User: How does this starting minibinder sit on N-(5'-phosphoribosyl)anthranilate isomerase from Sinorhizobium fredii?

Target: MKMDVKICGLKTAEAVEHAVSLGASHTGFIFFPKSPRNIEPDDAGRLAERIRGRAKIVAVTVDADNDDLDEIVSALKPDILQLHGGEDPERVLTVKAIYGLPVMKALSIREASDLDRIDPYLGIVDRFLFDAKPPAGSELPGGNGVSFDWRLLDALDGSVDYMLSGGLNAENIGEALALTGARAVDTSSGVESAPGVKDLKLMDAFFDAVRRAEAVRPRSGSKT

Binder: RRDRRDRRDRRERRRRFGRVSREDLLKAIERFADEWEKYKDELSEEILMKALDGIIDWLERQLGR

In silico complex, binder last:
């Protein structure tokens, strides 16, 4: 099975083009001023036009209000809205009605009970993104370079569609994919030389590691 | 101090980015009606009414700015 691979926090043409050339299925643009990965809507729109049609364009926001989303959607024309804050199920319904876009909802995981938060969103969101809970004192809901115990996902119903995130990099992605049934992965800090600065060689290494993991996965249902 | 062309260009940009079209407003209403029909037997009325409140707030900002 071919993995969906999302590279998030993109800010430069070089990084965007490189991610897509490596086979990224999704490109993420972050609109959260506290993040070192924050980008202005018009700048993101210019970057998105370089790669439109080659990868899904994802707008990532954290508790953004309607004025902010209006500007972001108009400028970026994303394929997907990723809601990475404390947005409740009714907010997801409001956003889907207003913008007519698929919604990916990020949930922060540290322990098994955190997976119970999925239930109110079932049937409403189009895909989950499971991220690590931020370290104490962090103002960033994601991109902190930390991971969670991936075995916690064993409790998930097999029908739950999710993207695995949280501290993924070339060194740990093989284990993450061996321990989970994930068919979609997301990385941001794991391919950066510094917060908000993408490193093309780290991207190369990440995609290579994903491909090696894909090559060893069982091919259930294959025909001869 | 601003010349005529610059003021006109700024106003046109605001129309494109600062206000959504009438069609966009009607589409949002239609999509929520579809959501209501889809979820009325599966979700609490409280959740659906709160989602509607969010849409009304958005409409009011568009119409009463």
């Amino acid at each position: 099975m071919k993995m969906d691979v999302k590279i998030c926090g993109l800010k430069t043409a070089e990084a965007v083009e490189h991610a897509v050339s490596l086979g990224a299925s999704h490109t993420g643009f972050i609109f959260f001023p506290k993040s070192p990965r924050n980008i202005e809507p018009d700048d993101a729109g210019r970057l998105a036009e370089r790669i439109r049609g080659r990868a899904k364009i994802v707008a990532v926001t954290v508790d953004a209000d309607n004025d902010d989303l209006d500007e972001i959607v108009s400028a970026l024309k994303p394929d997907i809205l990723q809601l990475h804050g404390g947005e409740d199920p009714e907010r997801v319904l409001t956003v889907k009605a207003i913008y007519g876009l698929p919604v990916m909802k990020a949930l922060s995981i540290r322990e098994a009970s955190d997976l119970d938060r999925i239930d109110p969103y079932l049937g409403i969101v189009d895909r989950f993104l499971f991220d690590a809970k931020p370290p104490a004192g962090s103002e960033l809901p994601g991109g902190n370079g930390v991971s969670f115990d991936w075995r916690l996902l064993d409790a998930l119903d097999g029908s739950v569609d999710y993207m695995l995130s949280g501290g993924l990099n070339a060194e740990n992605i093989g284990e993450a994919l061996a321990l989970t049934g994930a068919r979609a992965v997301d990385t941001s800090s794991g391919v950066e030389s510094a917060p908000g600065v993408k490193d093309l060689k780290l991207m190369d290494a990440f995609f290579d590691a994903v491909r090696r993991a894909e090559a060893v996965r069982p091919r259930s249902g294959s025909k001869t | 101090r601003r010349d005529r062309r610059d003021r006109r260009d700024r106003r046109e940009r605001r129309r494109r980015f600062g206000r959504v079209s009438r069609e966009d407003l009607l589409k949002a209403i239609e999509r929520f009606a579809d959501e209501w029909e889809k979820y009325k037997d599966e979700l609490s009325e409280e959740i659906l009414m709160k989602a509607l409140d969010g849409i009304i707030d958005w409409l009011e900002r568009q119409l009463g700015r």

Model: All structures and binding outcomes here are computed predictions, not measurements. The binder's second and third helices cover target L93, T94, A97 and I98, flanked by acidic D67, D70 and E90 and the G123–I124 loop.

User: What does R65->N do in the binder?

Model: Terminal R65 has no steady target contact. Predicted binding is about the same, and asparagine finds no partner either.

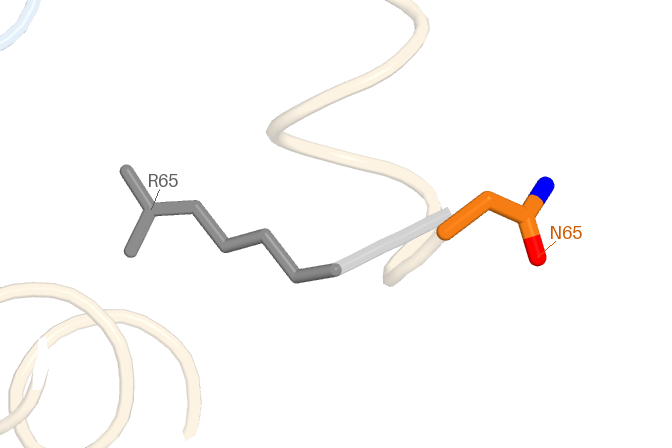
R65->N, old side chain gray and new orange, with no target residue (blue in close-ups) near enough to draw. The close-ups each come from a single predicted structure, whose polar contacts are dashed; the description keeps to bonds found in a majority of the models.

User: And F32->D/W58->L?

Model: F32, in helix 2, grazes target A97; W58, in helix 3, lies against target N66 and I98 and hydrogen-bonds to D70. Predicted binding is far weaker, with no reliable placement. Lost aromatic packing could explain it, but neither substitution is isolated.

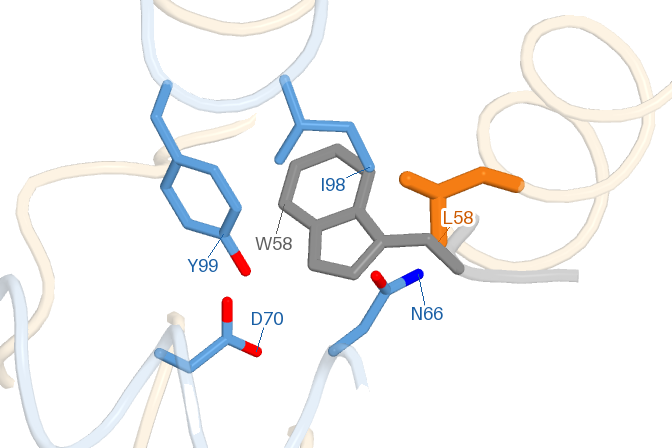
W58->L beside target N66, D70, I98 and Y99.

User: What about R5->F/L25->M/E35->L/E42->R?

Model: Only E35, in helix 2, engages the target, touching L93 and A97 and hydrogen-bonding to A97's backbone. The mutant is predicted to bind better and becomes the best design so far. L35 and the unchanged F32 rest on target A97, while the other new residues make no steady contact. Leucine may suit this nonpolar patch better than glutamate, though four substitutions share the result.

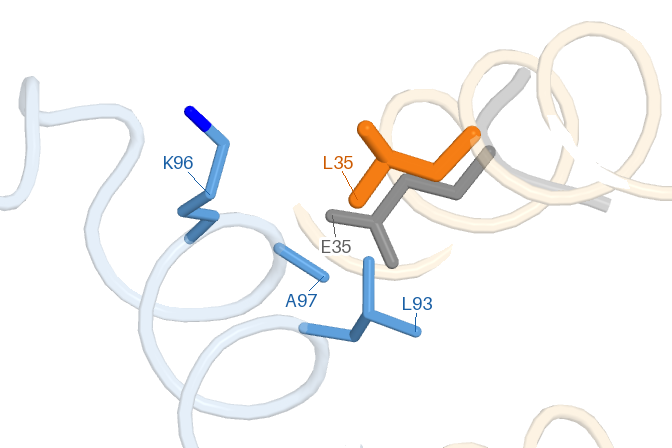
E35->L beside target L93, K96 and A97.

User: Building on that, F17->M/K50->H?

Model: F17, in helix 1, now touches target D42, E71 and A75; K50, in helix 3, touches target E90. Predicted affinity hardly moves, so neither substitution stays. M17 meets target D70 and H50 keeps E90, suggesting tolerant positions.

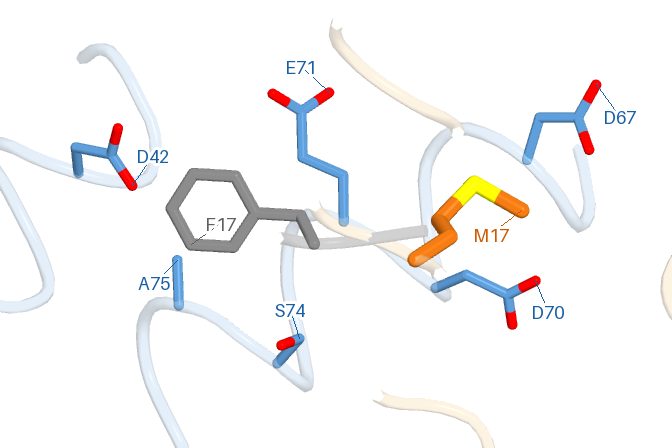
F17->M near target D42, D70, E71 and A75.

User: How does L48->I/I55->N fare?

Model: In helix 3, L48 brushes target L93, and I55 sits against target T94 and A97. The mutant comes out far behind in the prediction, without a dependable pose. A polar amide amid nonpolar packing is a plausible cause, though L48->I may contribute.

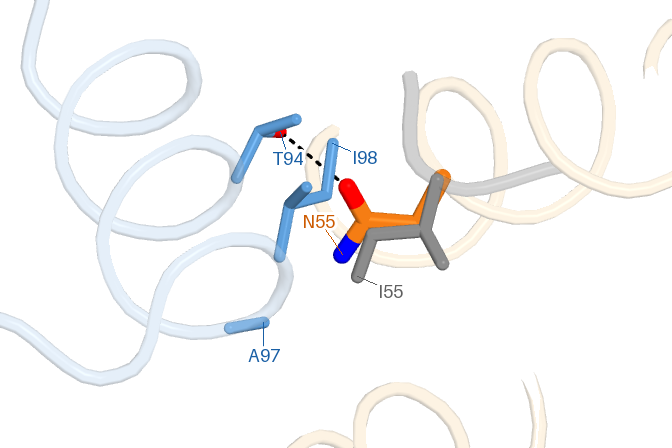
I55->N beside target T94, A97 and I98.

User: R61->Y on its own?

Model: R61, in helix 3, forms a salt bridge with target D67. Predicted affinity is much lower. Tyrosine lies against target D70 and the binder shifts, losing the packing of R31 and F32 on target A97. The bulky ring may matter more than the lost charge.

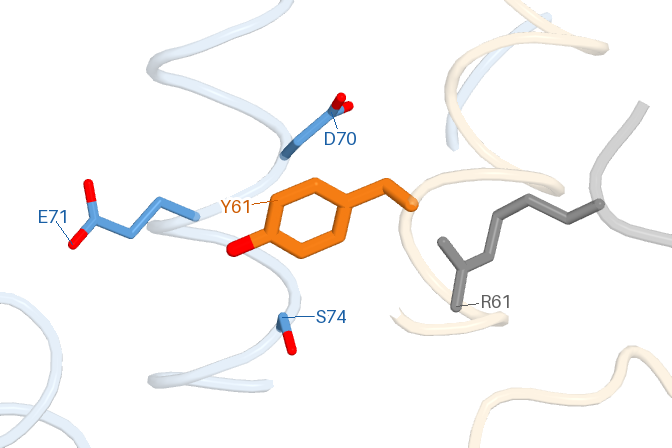
R61->Y with target D70, E71 and S74.

User: What happens with R31->W/A51->D?

Model: R31, in helix 2, hydrogen-bonds to the target backbone at A97 and I98. A51, in helix 3, nestles against target E90 and L93, its backbone bonding to T94. This mutant is predicted to bind far worse. In a different pose, W31 takes over target E90, L93 and T94, and D51 has no steady partner. Lost hydrogen bonds or repulsion from E90 could be responsible.

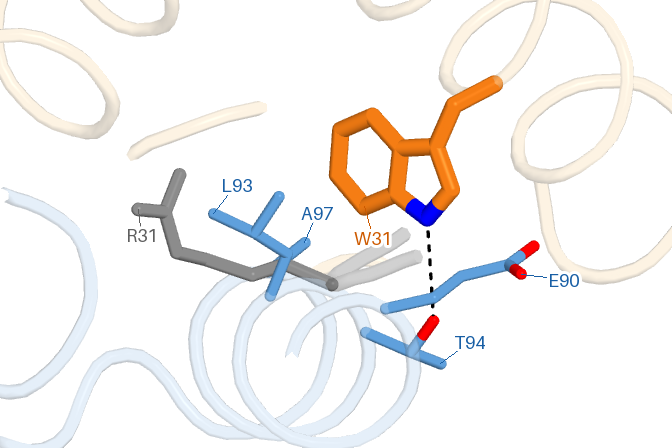
R31->W with target E90, L93, T94 and A97.

User: And F17->Y/I47->V/I55->L/R61->E?

Model: On the target, F17 touches D42, E71 and A75, helix 3's I47 touches E90, I55 meets T94 and A97, and R61 pairs with D67. Predicted binding stays level, so nothing is kept. Y17 hydrogen-bonds to target D42, V47 retains E90, L55 makes only light contact, and E61 sits near like-charged D67. The salt bridge seems dispensable here, perhaps offset by new helix 1 contacts.

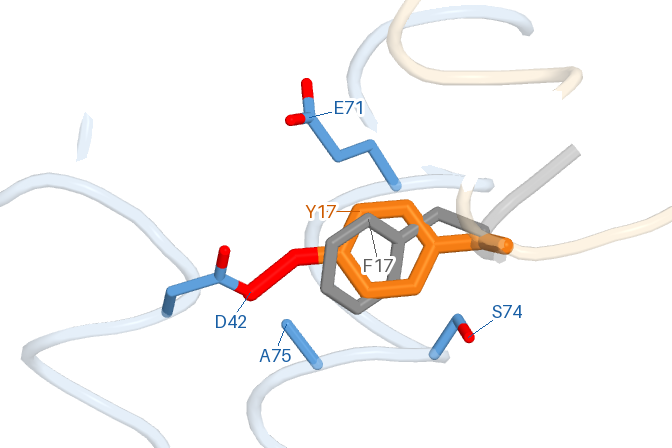
F17->Y beside target D42, E71, S74 and A75.

User: What does G54->H do?

Model: G54, in helix 3, skims target N66, T94 and I98. Predicted binding is weaker. Histidine presses on target T94, while binder I55 loses target A97 and binder Q62 loses its hydrogen bond to target D70. The added bulk probably wedges the helix away.

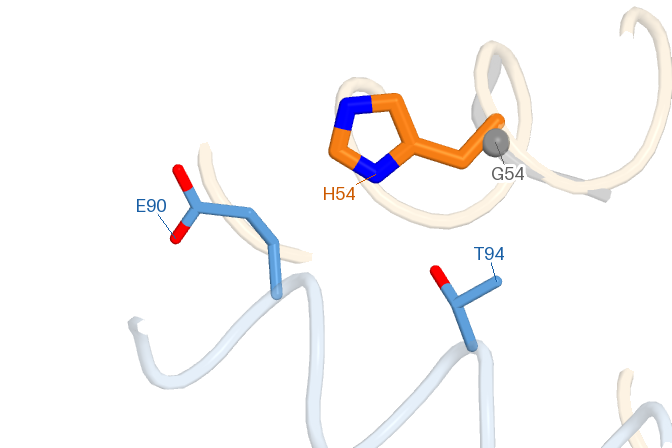
G54->H beside target E90 and T94.

User: How about F32->L/Y39->I?

Model: F32 rests on target A97. Y39, also in helix 2, touches target L93, G123 and I124 and hydrogen-bonds to G123's backbone. The pair comes out behind in the prediction. I39 keeps those neighbours without the bond, and L32 only grazes the target. Central packing appears to loosen, through either substitution.

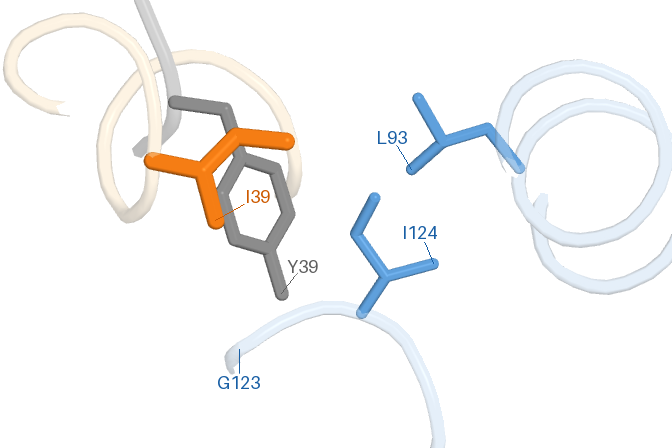
Y39->I beside target L93, G123 and I124.

User: And Y39->N alone?

Model: This removes the same ring from target L93 and the G123–I124 loop. Predicted affinity is slightly higher, making this the best design so far. N39 hardly reaches those residues, but binder L35 gains target L93. A smaller side chain may let helix 2 settle.

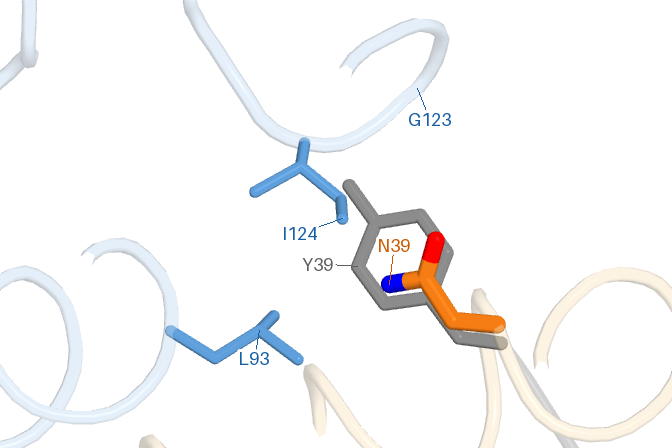
Y39->N beside target L93, G123 and I124.

User: From there, R13->M/I47->V/K50->A/E60->N?

Model: R13 in helix 1 and E60 in helix 3 lack steady contacts; I47 and K50 touch target E90. The prediction is essentially unchanged, and the mutant is set aside. V47 and A50 still reach E90, so long side chains seem unnecessary there.

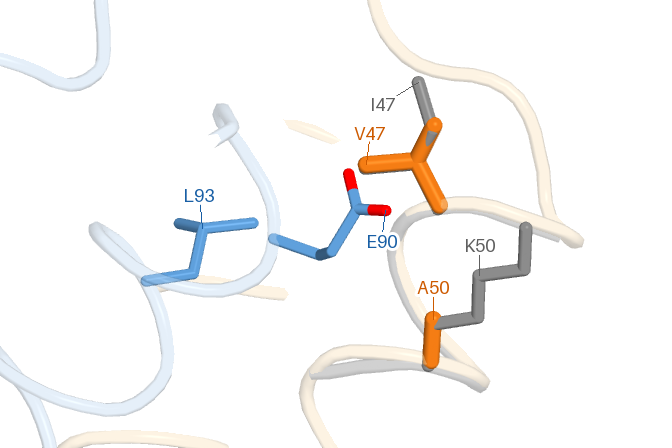
I47->V/K50->A beside target E90 and L93.

User: What of R13->M/R16->K/F32->M/N39->Q?

Model: Neither helix 1 arginine has a steady partner; F32 touches target A97, and N39 brushes target L93 and the loop. The mutant is predicted to bind worse. M13 meets target E71, M32 keeps A97, and Q39 hydrogen-bonds to G123's backbone, while binder F17 loses E71. These contacts don't clearly explain the drop.

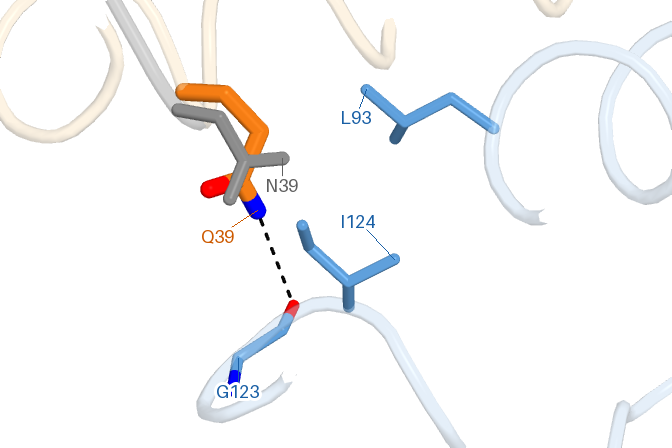
N39->Q beside target L93, G123 and I124.

User: And R16->K/F17->Y/K50->A/E60->N?

Model: F17 touches target E71 and K50 touches target E90; the others have no steady partner. Predicted affinity is similar, so none is adopted. K16 forms a salt bridge and Y17 a hydrogen bond with target D42, and A50 keeps E90. Such polar bonds may add little because water competes for them.

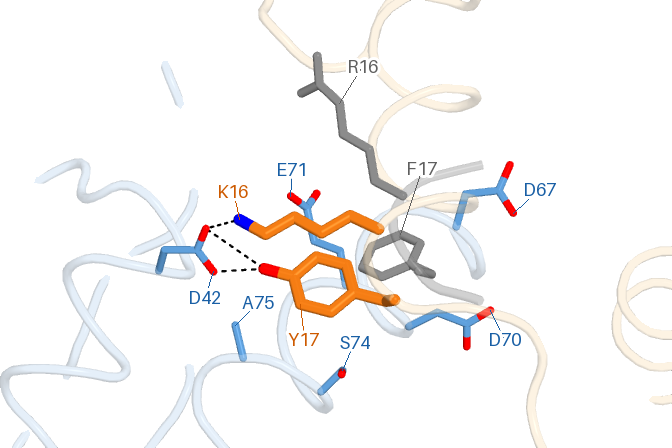
R16->K/F17->Y near target D42, E71, S74 and A75.

User: What about I55->L/G64->A?

Model: I55 sits against target T94 and A97; G64, ending helix 3, has no steady contact. The mutant comes out slightly ahead in the prediction and is kept. L55 only brushes target T94 and I98, and A64 stays uninvolved, so contacts don't explain the gain. Alanine might stabilize the helix.

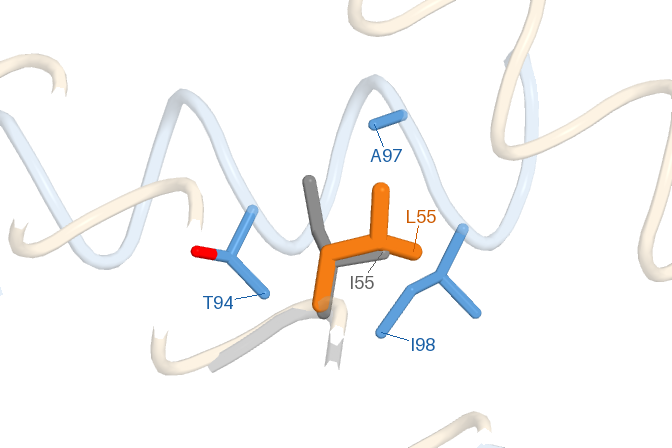
I55->L beside target T94, A97 and I98.

User: Which design is best overall?

Model: That one, carrying R5->F/L25->M/E35->L/Y39->N/E42->R/I55->L/G64->A. Its predicted binding is far stronger than the starting design's, with a confidently modelled interface.

Sequence: RRDRFDRRDRRERRRRFGRVSREDMLKAIERFADLWEKNKDRLSEEILMKALDGLIDWLERQLAR

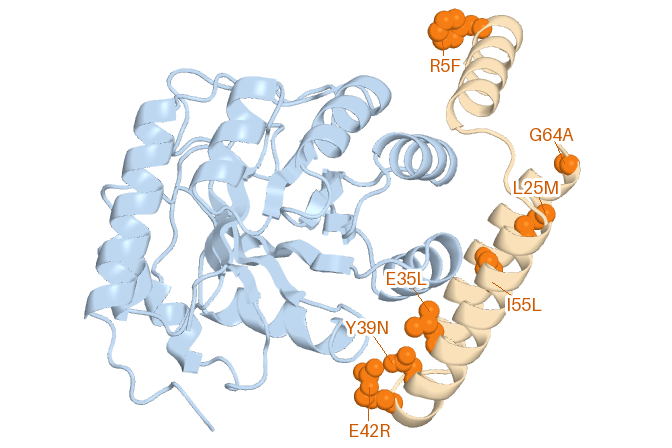
The final complex, target pale blue and binder pale orange, with side chains that differ from the start as orange spheres.

User: What does this target want from a binder?

Model: The predictions favor nonpolar side chains over target L93, A97 and I98, supplied by binder F32, L35, A51 and W58, with leucine or isoleucine at 55. Around them, binder R31 and R42 hydrogen-bond to the target backbone, W58 and Q62 bond to target D70, and R16, R61 and R65 pair with target E71 or D67. Binder position 54 favors glycine over histidine, 39 slightly favors asparagine over tyrosine, and 17, 47 and 50 appear tolerant.

The predictions disfavor tyrosine at binder position 61. Judging only from combined substitutions, they also argue against polar residues at 32, 51 or 55, and against replacing R31 or W58.